The target was a GIY-YIG nuclease family protein from Alphaproteobacteria.

Target sequence: MVRTFHVYILTSVNRNVMYVGVTNNLENRLAEHRSGKGSAFTRRYQVHTLVHAEEYQYIEDAIAREKEIKGWRRSKKDALIEVTNPSWADLFETMVVIDPSLRSG

Starting nanobody, numbered sequentially along the chain: QVQLVESGGGLVQPGGSLRLSCAASGSISEFVRVGWYRQAPGEQRESVASMYSDGGLDYADSVKGRFTISRDNAKNTVALQMNSLKPEDTAVYYCHADKLINGIVKIYWGQGTQVTVSS

Predicted complex (target, then binder):
């Protein structure tokens, strides 16, 4: 079984707050954020809209990318998102359409 | 399935130039980002230069003004022109191409080409 890692960006609904993270299980991590079991920060500001995700084979590459993105000014993070997701759509909804088993609850 | 093959690496003296090329098996216009990373022994892989599908360019601070990324859609290649090379540029250089698949950016890597800057 091939392990993968994801670097991801969450926003609040109004896009004012962003969170950059890395995980070995994006589906579980998103469920944690949405159920209020994420960090106190993401729970307080309702930061759970998935607007960007990148998949890596090696954790070292994912961590390096996460650190790189965290260091960017907001405008550069926005530019990255707009290249891959110009509507700022919630990518979790796309994942649910492709795999309906993610629609639990 | 994406295959990337780098070429153009070698040994060069400080102050010299090299041009790296990366050939892609798929159409380069399908990628949201293409570019070059490098890795020196014992270090993490680091981004050197990237080109986004909207034309945006991104360079590491250490290479700005010396390196230029370009693409040739007709030849389906990405190139990295490296001028004023320094010993600290010594690394394996990897081409990468990023494809958007089901809302997730998936990153494809080449095998790497060695660049050695030494007197």
């Amino acid at each position: 079984m091939v392990r993968t890692f994801h670097v991801y960006i969450l926003t609040s609904v109004n896009r004012n707050v962003m969170y950059v993270g890395v995980t070995n299980n994006l589906e579980n991590r998103l469920a944690e954020h949405r159920s209020g079991k994420g960090s106190a920060f993401t729970r307080r500001y309702q930061v759970h809209t998935l607007v960007h995700a990148e998949e890596y084979q090696y954790i070292e590459d994912a961590i390096a990318r996460e650190k790189e993105i965290k260091g960017w000014r907001r405008s550069k993070k926005d530019a990255l998102i707009e290249v891959t997701n110009p509507s700022w759509a919630d990518l979790f909804e796309t994942m649910v359409v492709i795999d309906p088993s993610l629609r639990s609850g | 399935q994406v295959q990337l093959v780098e070429s153009g690496g070698g040994l060069v003296q400080p102050g010299g130039s090299l041009r790296l090329s990366c050939a892609a098996s798929g159409s380069i216009s399908e990628f949201v980002r293409v570019g070059w990373y490098r890795q020196a022994p014992g270090e993490q892989r680091e981004s050197v230069a990237s080109m986004y599908s909207d034309g945006g360019l991104d360079y590491a601070d250490s290479v700005k003004g010396r390196f230029t990324i370009s693409r040739d859609n007709a030849k389906n290649t990405v190139a990295l022109q490296m001028n004023s090379l320094k010993p600290e540029d010594t690394a394996v250089y990897y081409c990468h191409a990023d494809k958007l698949i089901n809302g997730i950016v998936k990153i494809y890597w080449g095998q790497g080409t060695q660049v050695t800057v030494s007197s």

All structures and binding effects were computed rather than measured.

## Mutant 1: CDR1

Tyrosine in place of the binder's Arg33 was predicted to destabilize the complex severely. Arg33 had lain near the target's Arg65, so removing a like charge might have seemed helpful. The mutant could not be placed on the target with confidence, however, and the cause remained unclear. The starting design stayed the parent sequence, the best so far.

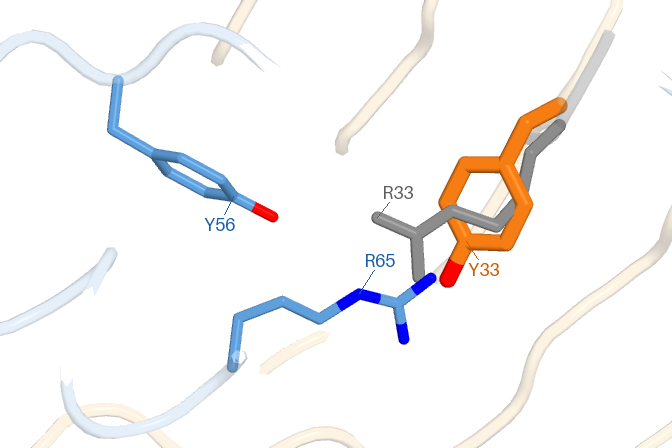
Tyrosine in place of Arg33, overlaid on the earlier pose near target Tyr56 and Arg65, with the old side chain gray, the new one orange and target residues blue. In every panel, a dashed line is a polar contact in that particular model; some don't hold up in repeat predictions, and the text doesn't count them.

## Mutant 2: CDR3

Tyrosine in place of Lys106 was a major predicted setback. The lysine had only grazed the target's Glu55, whereas the ring packed against it, and binder Tyr37 gained a hydrogen bond to target Glu68. Losing a positive charge beside an acidic residue may have outweighed these gains.

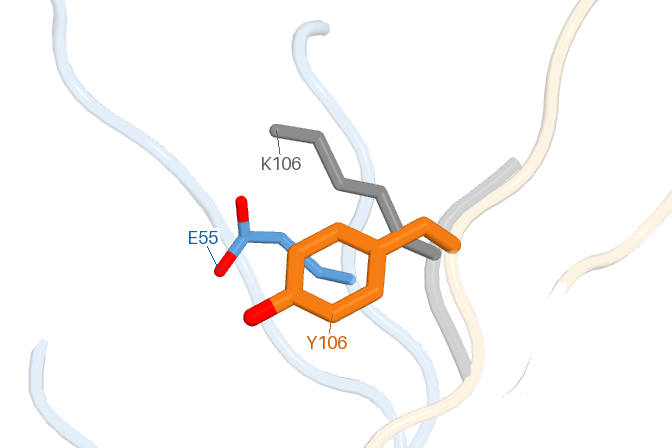
Tyrosine in place of Lys106, beside target Glu55.

## Mutant 3: CDR2

With glutamate in place of Asp54 and serine in place of Asp58, predicted binding was worse than that of the parent sequence. Position 54 still packed against target Val83. Ser58 removed a like charge near target Glu68 but gave up the salt bridge to target Lys76. That loss was a plausible cause, although the two replacements were not separated.

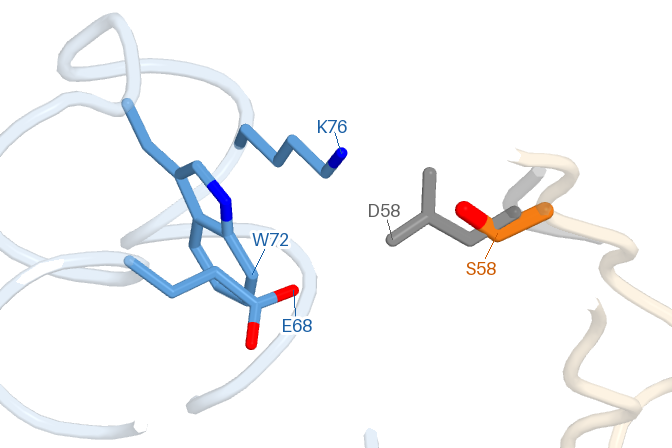
Serine in place of Asp58, with target Glu68, Trp72 and Lys76.

## Mutant 4: CDR3

Leucine in place of Ile107 strongly destabilized the modelled complex. Both isomers packed against Tyr56 on a target strand, so the contacts offered no explanation. Isoleucine branches at the β-carbon, which favors an extended backbone, and leucine may have supported that shape less well.

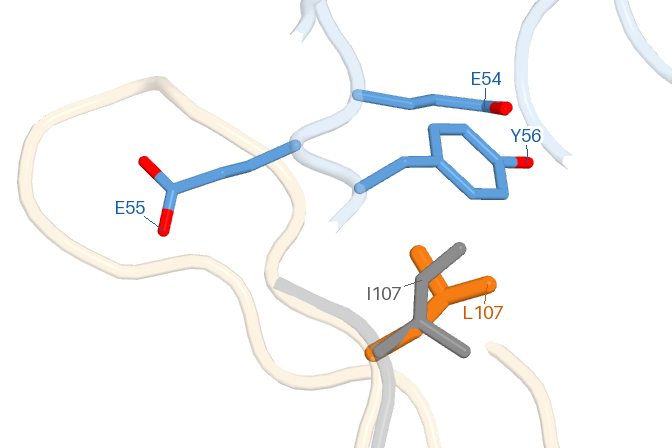
Leucine in place of Ile107, beside target Glu54, Glu55 and Tyr56.

## Mutant 5: CDR3

Serine in place of Leu100 was predicted to be a neutral change. The smaller side chain lost its contact with target Thr84, as did binder Val105, which suggested that this packing contributed little. Leu100 was retained.

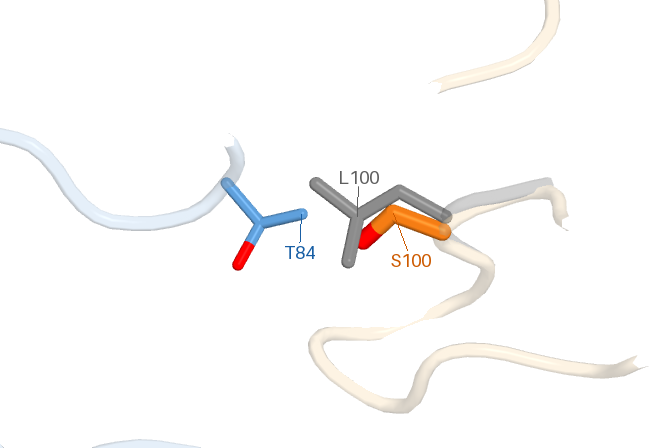
Serine in place of Leu100, near target Thr84.

## Mutant 6: CDR2

With asparagine in place of Asp54, predicted binding was better than that of the parent sequence. Both residues packed against Val83 on a target helix. The amide is similar in size but uncharged, so it probably cost less to shield from water against a nonpolar surface. This mutant became the parent sequence.

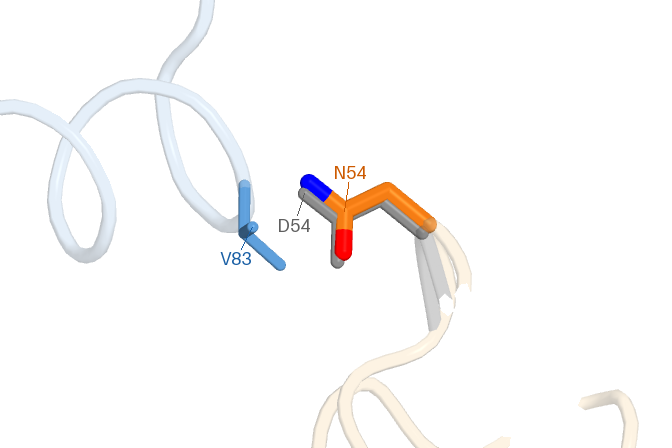
Asparagine in place of Asp54, beside target Val83.

## Mutant 7: CDR2

Arginine in place of Tyr52 was predicted to destabilize the complex greatly. Contact with target Val83 persisted, while binder Asp58 no longer lay close to target Glu68 and binder Val105 lost target Thr84. A positive charge probably suited this largely nonpolar patch poorly, especially with the target's Arg65 and Lys76 nearby.

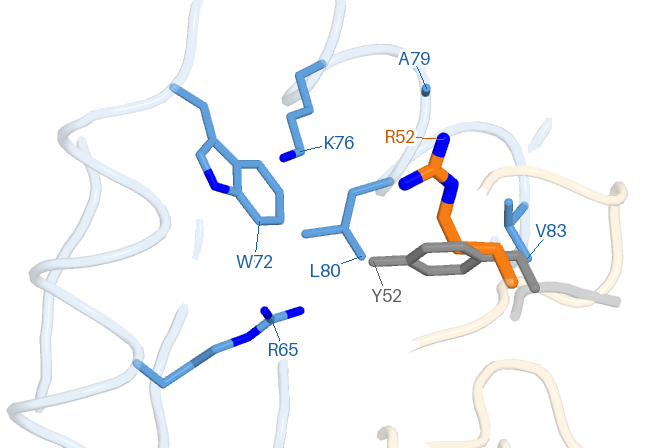
Arginine in place of Tyr52, among target Arg65, Trp72, Lys76, Ala79, Leu80 and Val83.

## Mutant 8: all three loops

Alanine in place of Val32, serine in place of Asn54 and leucine in place of Ile107 together made a severe predicted setback. The original residues had packed against target Val83, Thr84 and Tyr56, but the mutant yielded no reliable binding arrangement. Leu107 had been damaging alone, so the other two could not be judged.

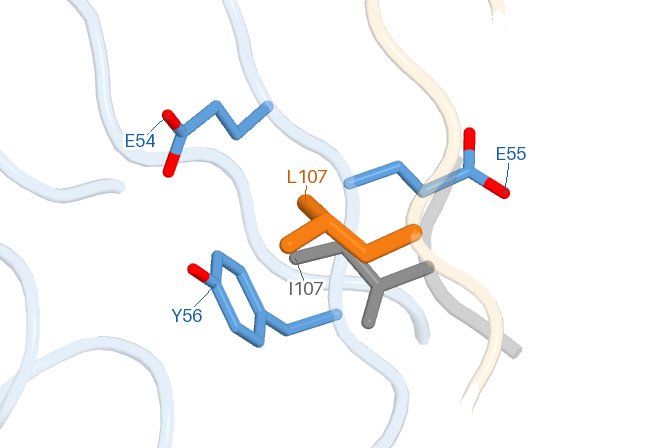
Leucine in place of Ile107, with target Glu54, Glu55 and Tyr56.

## Mutant 9: CDR2 and CDR3

With glutamine in place of Tyr52 and tyrosine in place of Gly103, computed binding was on par with that of the parent sequence. Gln52 still met target Val83. Where glycine had only brushed the target, Tyr103 packed against its Leu91, Thr94, Met95 and Ile98, although binder Val105 lost target Thr84. Gains and losses may have cancelled, and neither replacement was kept.

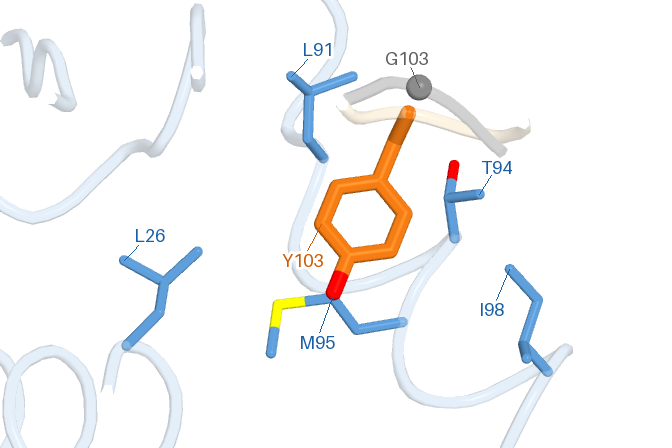
Tyrosine in place of Gly103, with target Leu91, Thr94, Met95 and Ile98.

## Mutant 10: CDR3

Valine in place of Ile107 left the predicted stability of the complex essentially unchanged. It still packed against target Tyr56, and the binder's framework residue Arg45 gained a salt bridge to target Asp61. Valine shares isoleucine's β-branch, which may explain why it was tolerated where leucine was not. The parent sequence kept Ile107.

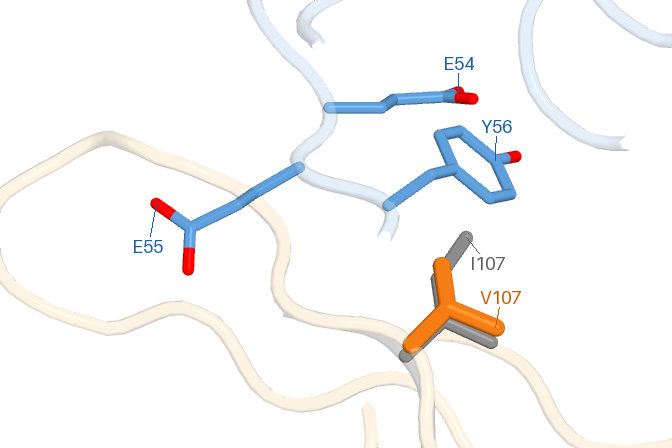
Valine in place of Ile107, beside target Glu54, Glu55 and Tyr56.

## Mutant 11: CDR2

Isoleucine in place of Tyr52 was a predicted setback. It reached target Ala79 as well as Val83, so the contacts did not account for the decline. Nonpolar character alone was evidently insufficient here.

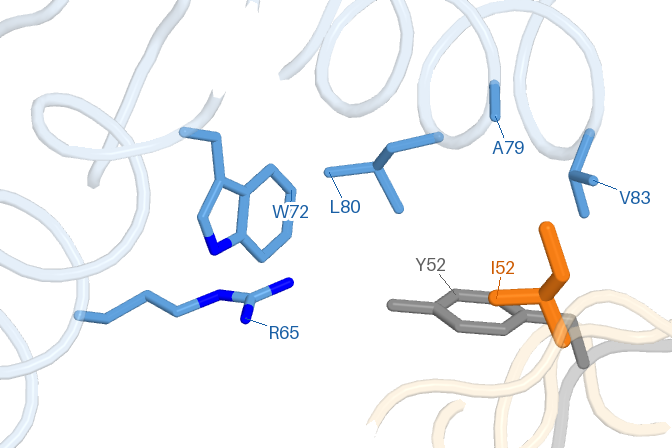
Isoleucine in place of Tyr52, with target Ala79, Leu80 and Val83.

## Mutant 12: CDR2 and CDR3

With valine in place of Tyr52, alanine in place of Ser53 and valine in place of Ile104, modelled binding fell below that of the parent sequence. Val52 still met target Val83, but binder residues 53 and 54 lost touch with it. Val104 added target Glu54, Glu55 and Met95 to its contact with Ala53, while binder Val105 lost target Thr84. A looser CDR2 may have been responsible, but no replacement was isolated.

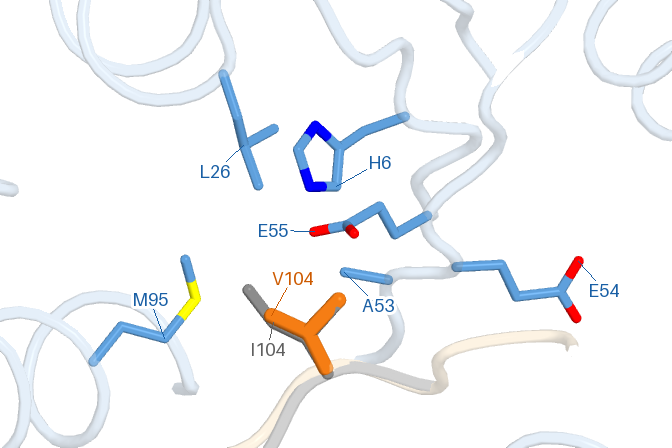
Valine in place of Ile104, with target Ala53, Glu54, Glu55 and Met95.

## Mutant 13: CDR3

Phenylalanine in place of Gly103 and tyrosine in place of Ile104 destabilized the computed complex. Phe103 packed against target Leu26, Leu91, Thr94, Met95 and Ile98, and Tyr104 added target Glu55 to Ala53. Binder Val105 again lost target Thr84. Despite the wider contact, adjacent rings may have strained a turn that had contained a flexible glycine.

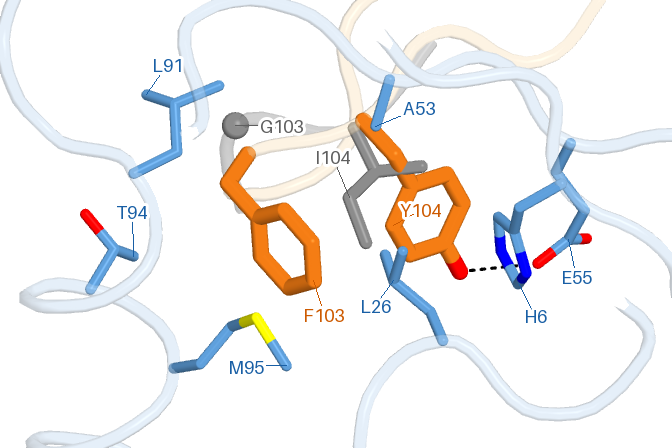
Phenylalanine in place of Gly103 and tyrosine in place of Ile104, with target Leu26, Ala53, Glu55, Leu91, Thr94 and Met95.

## Mutant 14: CDR2 and CDR3

Leucine in place of Tyr52 with valine in place of Ile107 was a predicted improvement. Leu52 packed against target Ala79, Leu80 and Val83, where tyrosine had engaged only Val83. Val107 stayed on target Tyr56, and the salt bridge from binder Arg45 to target Asp61 reappeared. Because Val107 alone had been neutral, leucine probably supplied the gain, its branched tip fitting the helix better than isoleucine had. Both replacements entered the parent sequence.

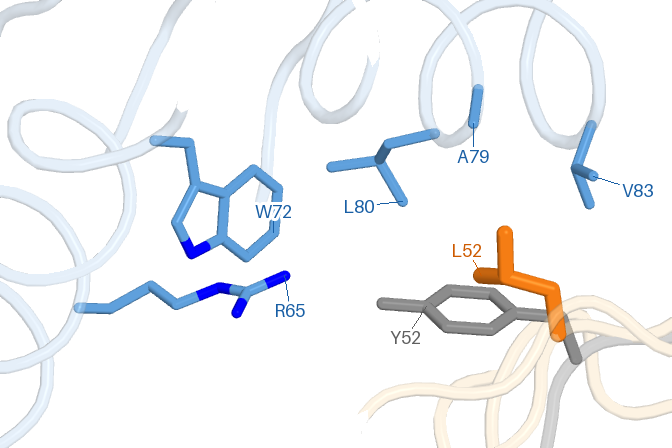
Leucine in place of Tyr52, with target Ala79, Leu80 and Val83.

## Mutant 15: CDR2 and CDR3

With glutamate in place of Asp58, valine in place of Asn102 and methionine in place of Val107, predicted binding was far poorer than that of the parent sequence. The replaced residues had engaged target Lys76, Ile98 and Tyr56, respectively, and no dependable model of the new complex emerged. Methionine lacks a β-branch, but any of the three could have been responsible.

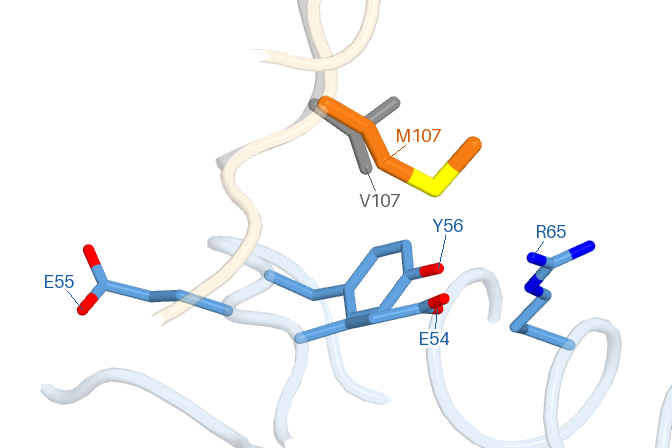
Methionine in place of Val107, with target Glu54, Glu55, Tyr56 and Arg65.

## Mutant 16: CDR2 and CDR3

Leucine in place of Asn54 and asparagine in place of Ile104 were predicted to destabilize the complex sharply. Leu54 remained against target Val83. Asn104 traded packing on target Ala53 and Glu54 for a hydrogen bond to Glu55 and contact with Met95. The polar bond may not have repaid the lost nonpolar cover, although Leu54 could also have contributed.

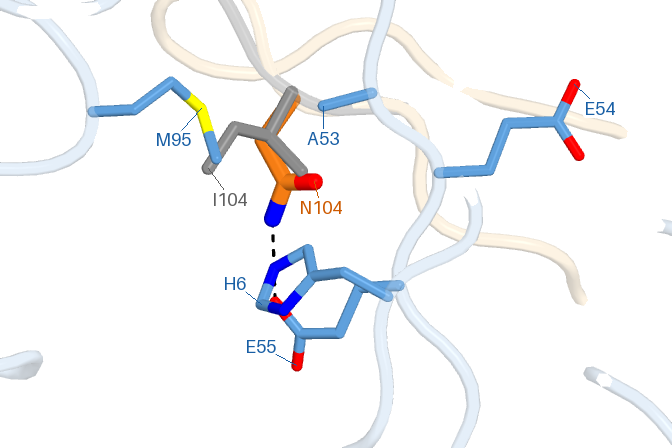
Asparagine in place of Ile104, with target Ala53, Glu54, Glu55 and Met95.

## Mutant 17: CDR1 and CDR2

Valine in place of Ile28, leucine in place of Phe31 and valine in place of Gly56 together gave a computed improvement. None of these positions touched the target consistently before or after, so any benefit was presumably indirect, perhaps through loop shape. All three were carried into the parent sequence.

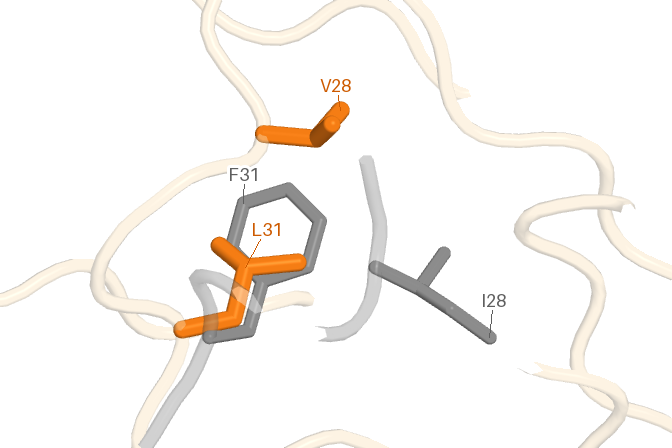
Valine in place of Ile28 and leucine in place of Phe31, with the old binder overlaid on the new pose and no target residue near enough to draw.

## Mutant 18: CDR2 and CDR3

With tyrosine in place of Leu52 and phenylalanine in place of Gly103, predicted binding was much worse than that of the parent sequence. Tyr52 kept target Val83 but lost Ala79 and Leu80, and binder Asp58 no longer packed against target Lys76. Phe103 gained packing on target Leu91 and Thr94. The result was consistent with a preference for Leu52, though the ring at 103 may have shared the blame.

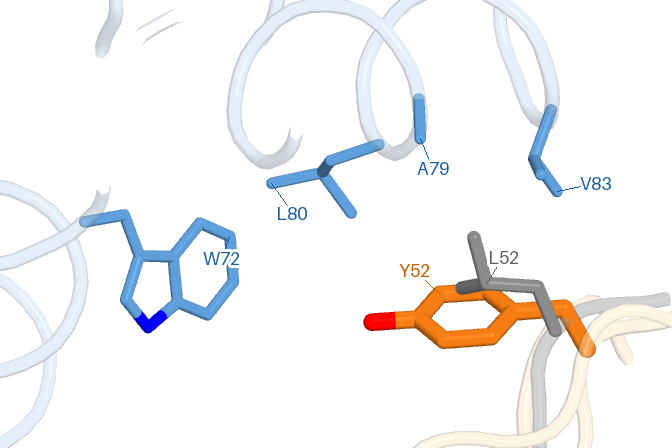
Tyrosine in place of Leu52, with target Trp72, Ala79, Leu80 and Val83.

## The final design

Mutant 17 was the best overall, with a confidently modelled interface and far better predicted binding than the starting nanobody. It differed from the start at Val28, Leu31, Leu52, Asn54, Val56 and Val107.

Final sequence: QVQLVESGGGLVQPGGSLRLSCAASGSVSELVRVGWYRQAPGEQRESVASMLSNGVLDYADSVKGRFTISRDNAKNTVALQMNSLKPEDTAVYYCHADKLINGIVKVYWGQGTQVTVSS

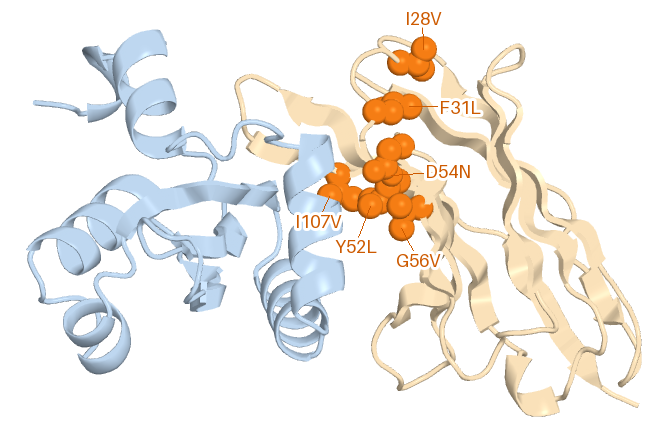
The final complex, with the target pale blue, the binder pale orange and side chains that differ from the start as orange spheres.

The predictions favored a binder that gripped both a helical face and a strand of the target. On the helix, they favored leucine at binder position 52 against target Ala79, Leu80 and Val83, with a small, uncharged amide at 54. Along the strand, binder Val105 formed backbone hydrogen bonds with target Ala53 and Glu55, flanked by nonpolar Ile104 and a β-branched residue at 107 against target Tyr56. The favored design also paired binder Asp58 with target Lys76, binder Arg45 with target Asp61, and binder Tyr37 with target Glu68.

The predictions argued against arginine or isoleucine at binder position 52, leucine at 107, and tyrosine in place of Arg33 or Lys106. Leu100 appeared dispensable, and no mutant with a ring at 103 improved on its parent sequence. Side-chain shape and charge appeared to matter more than simply touching more of the target.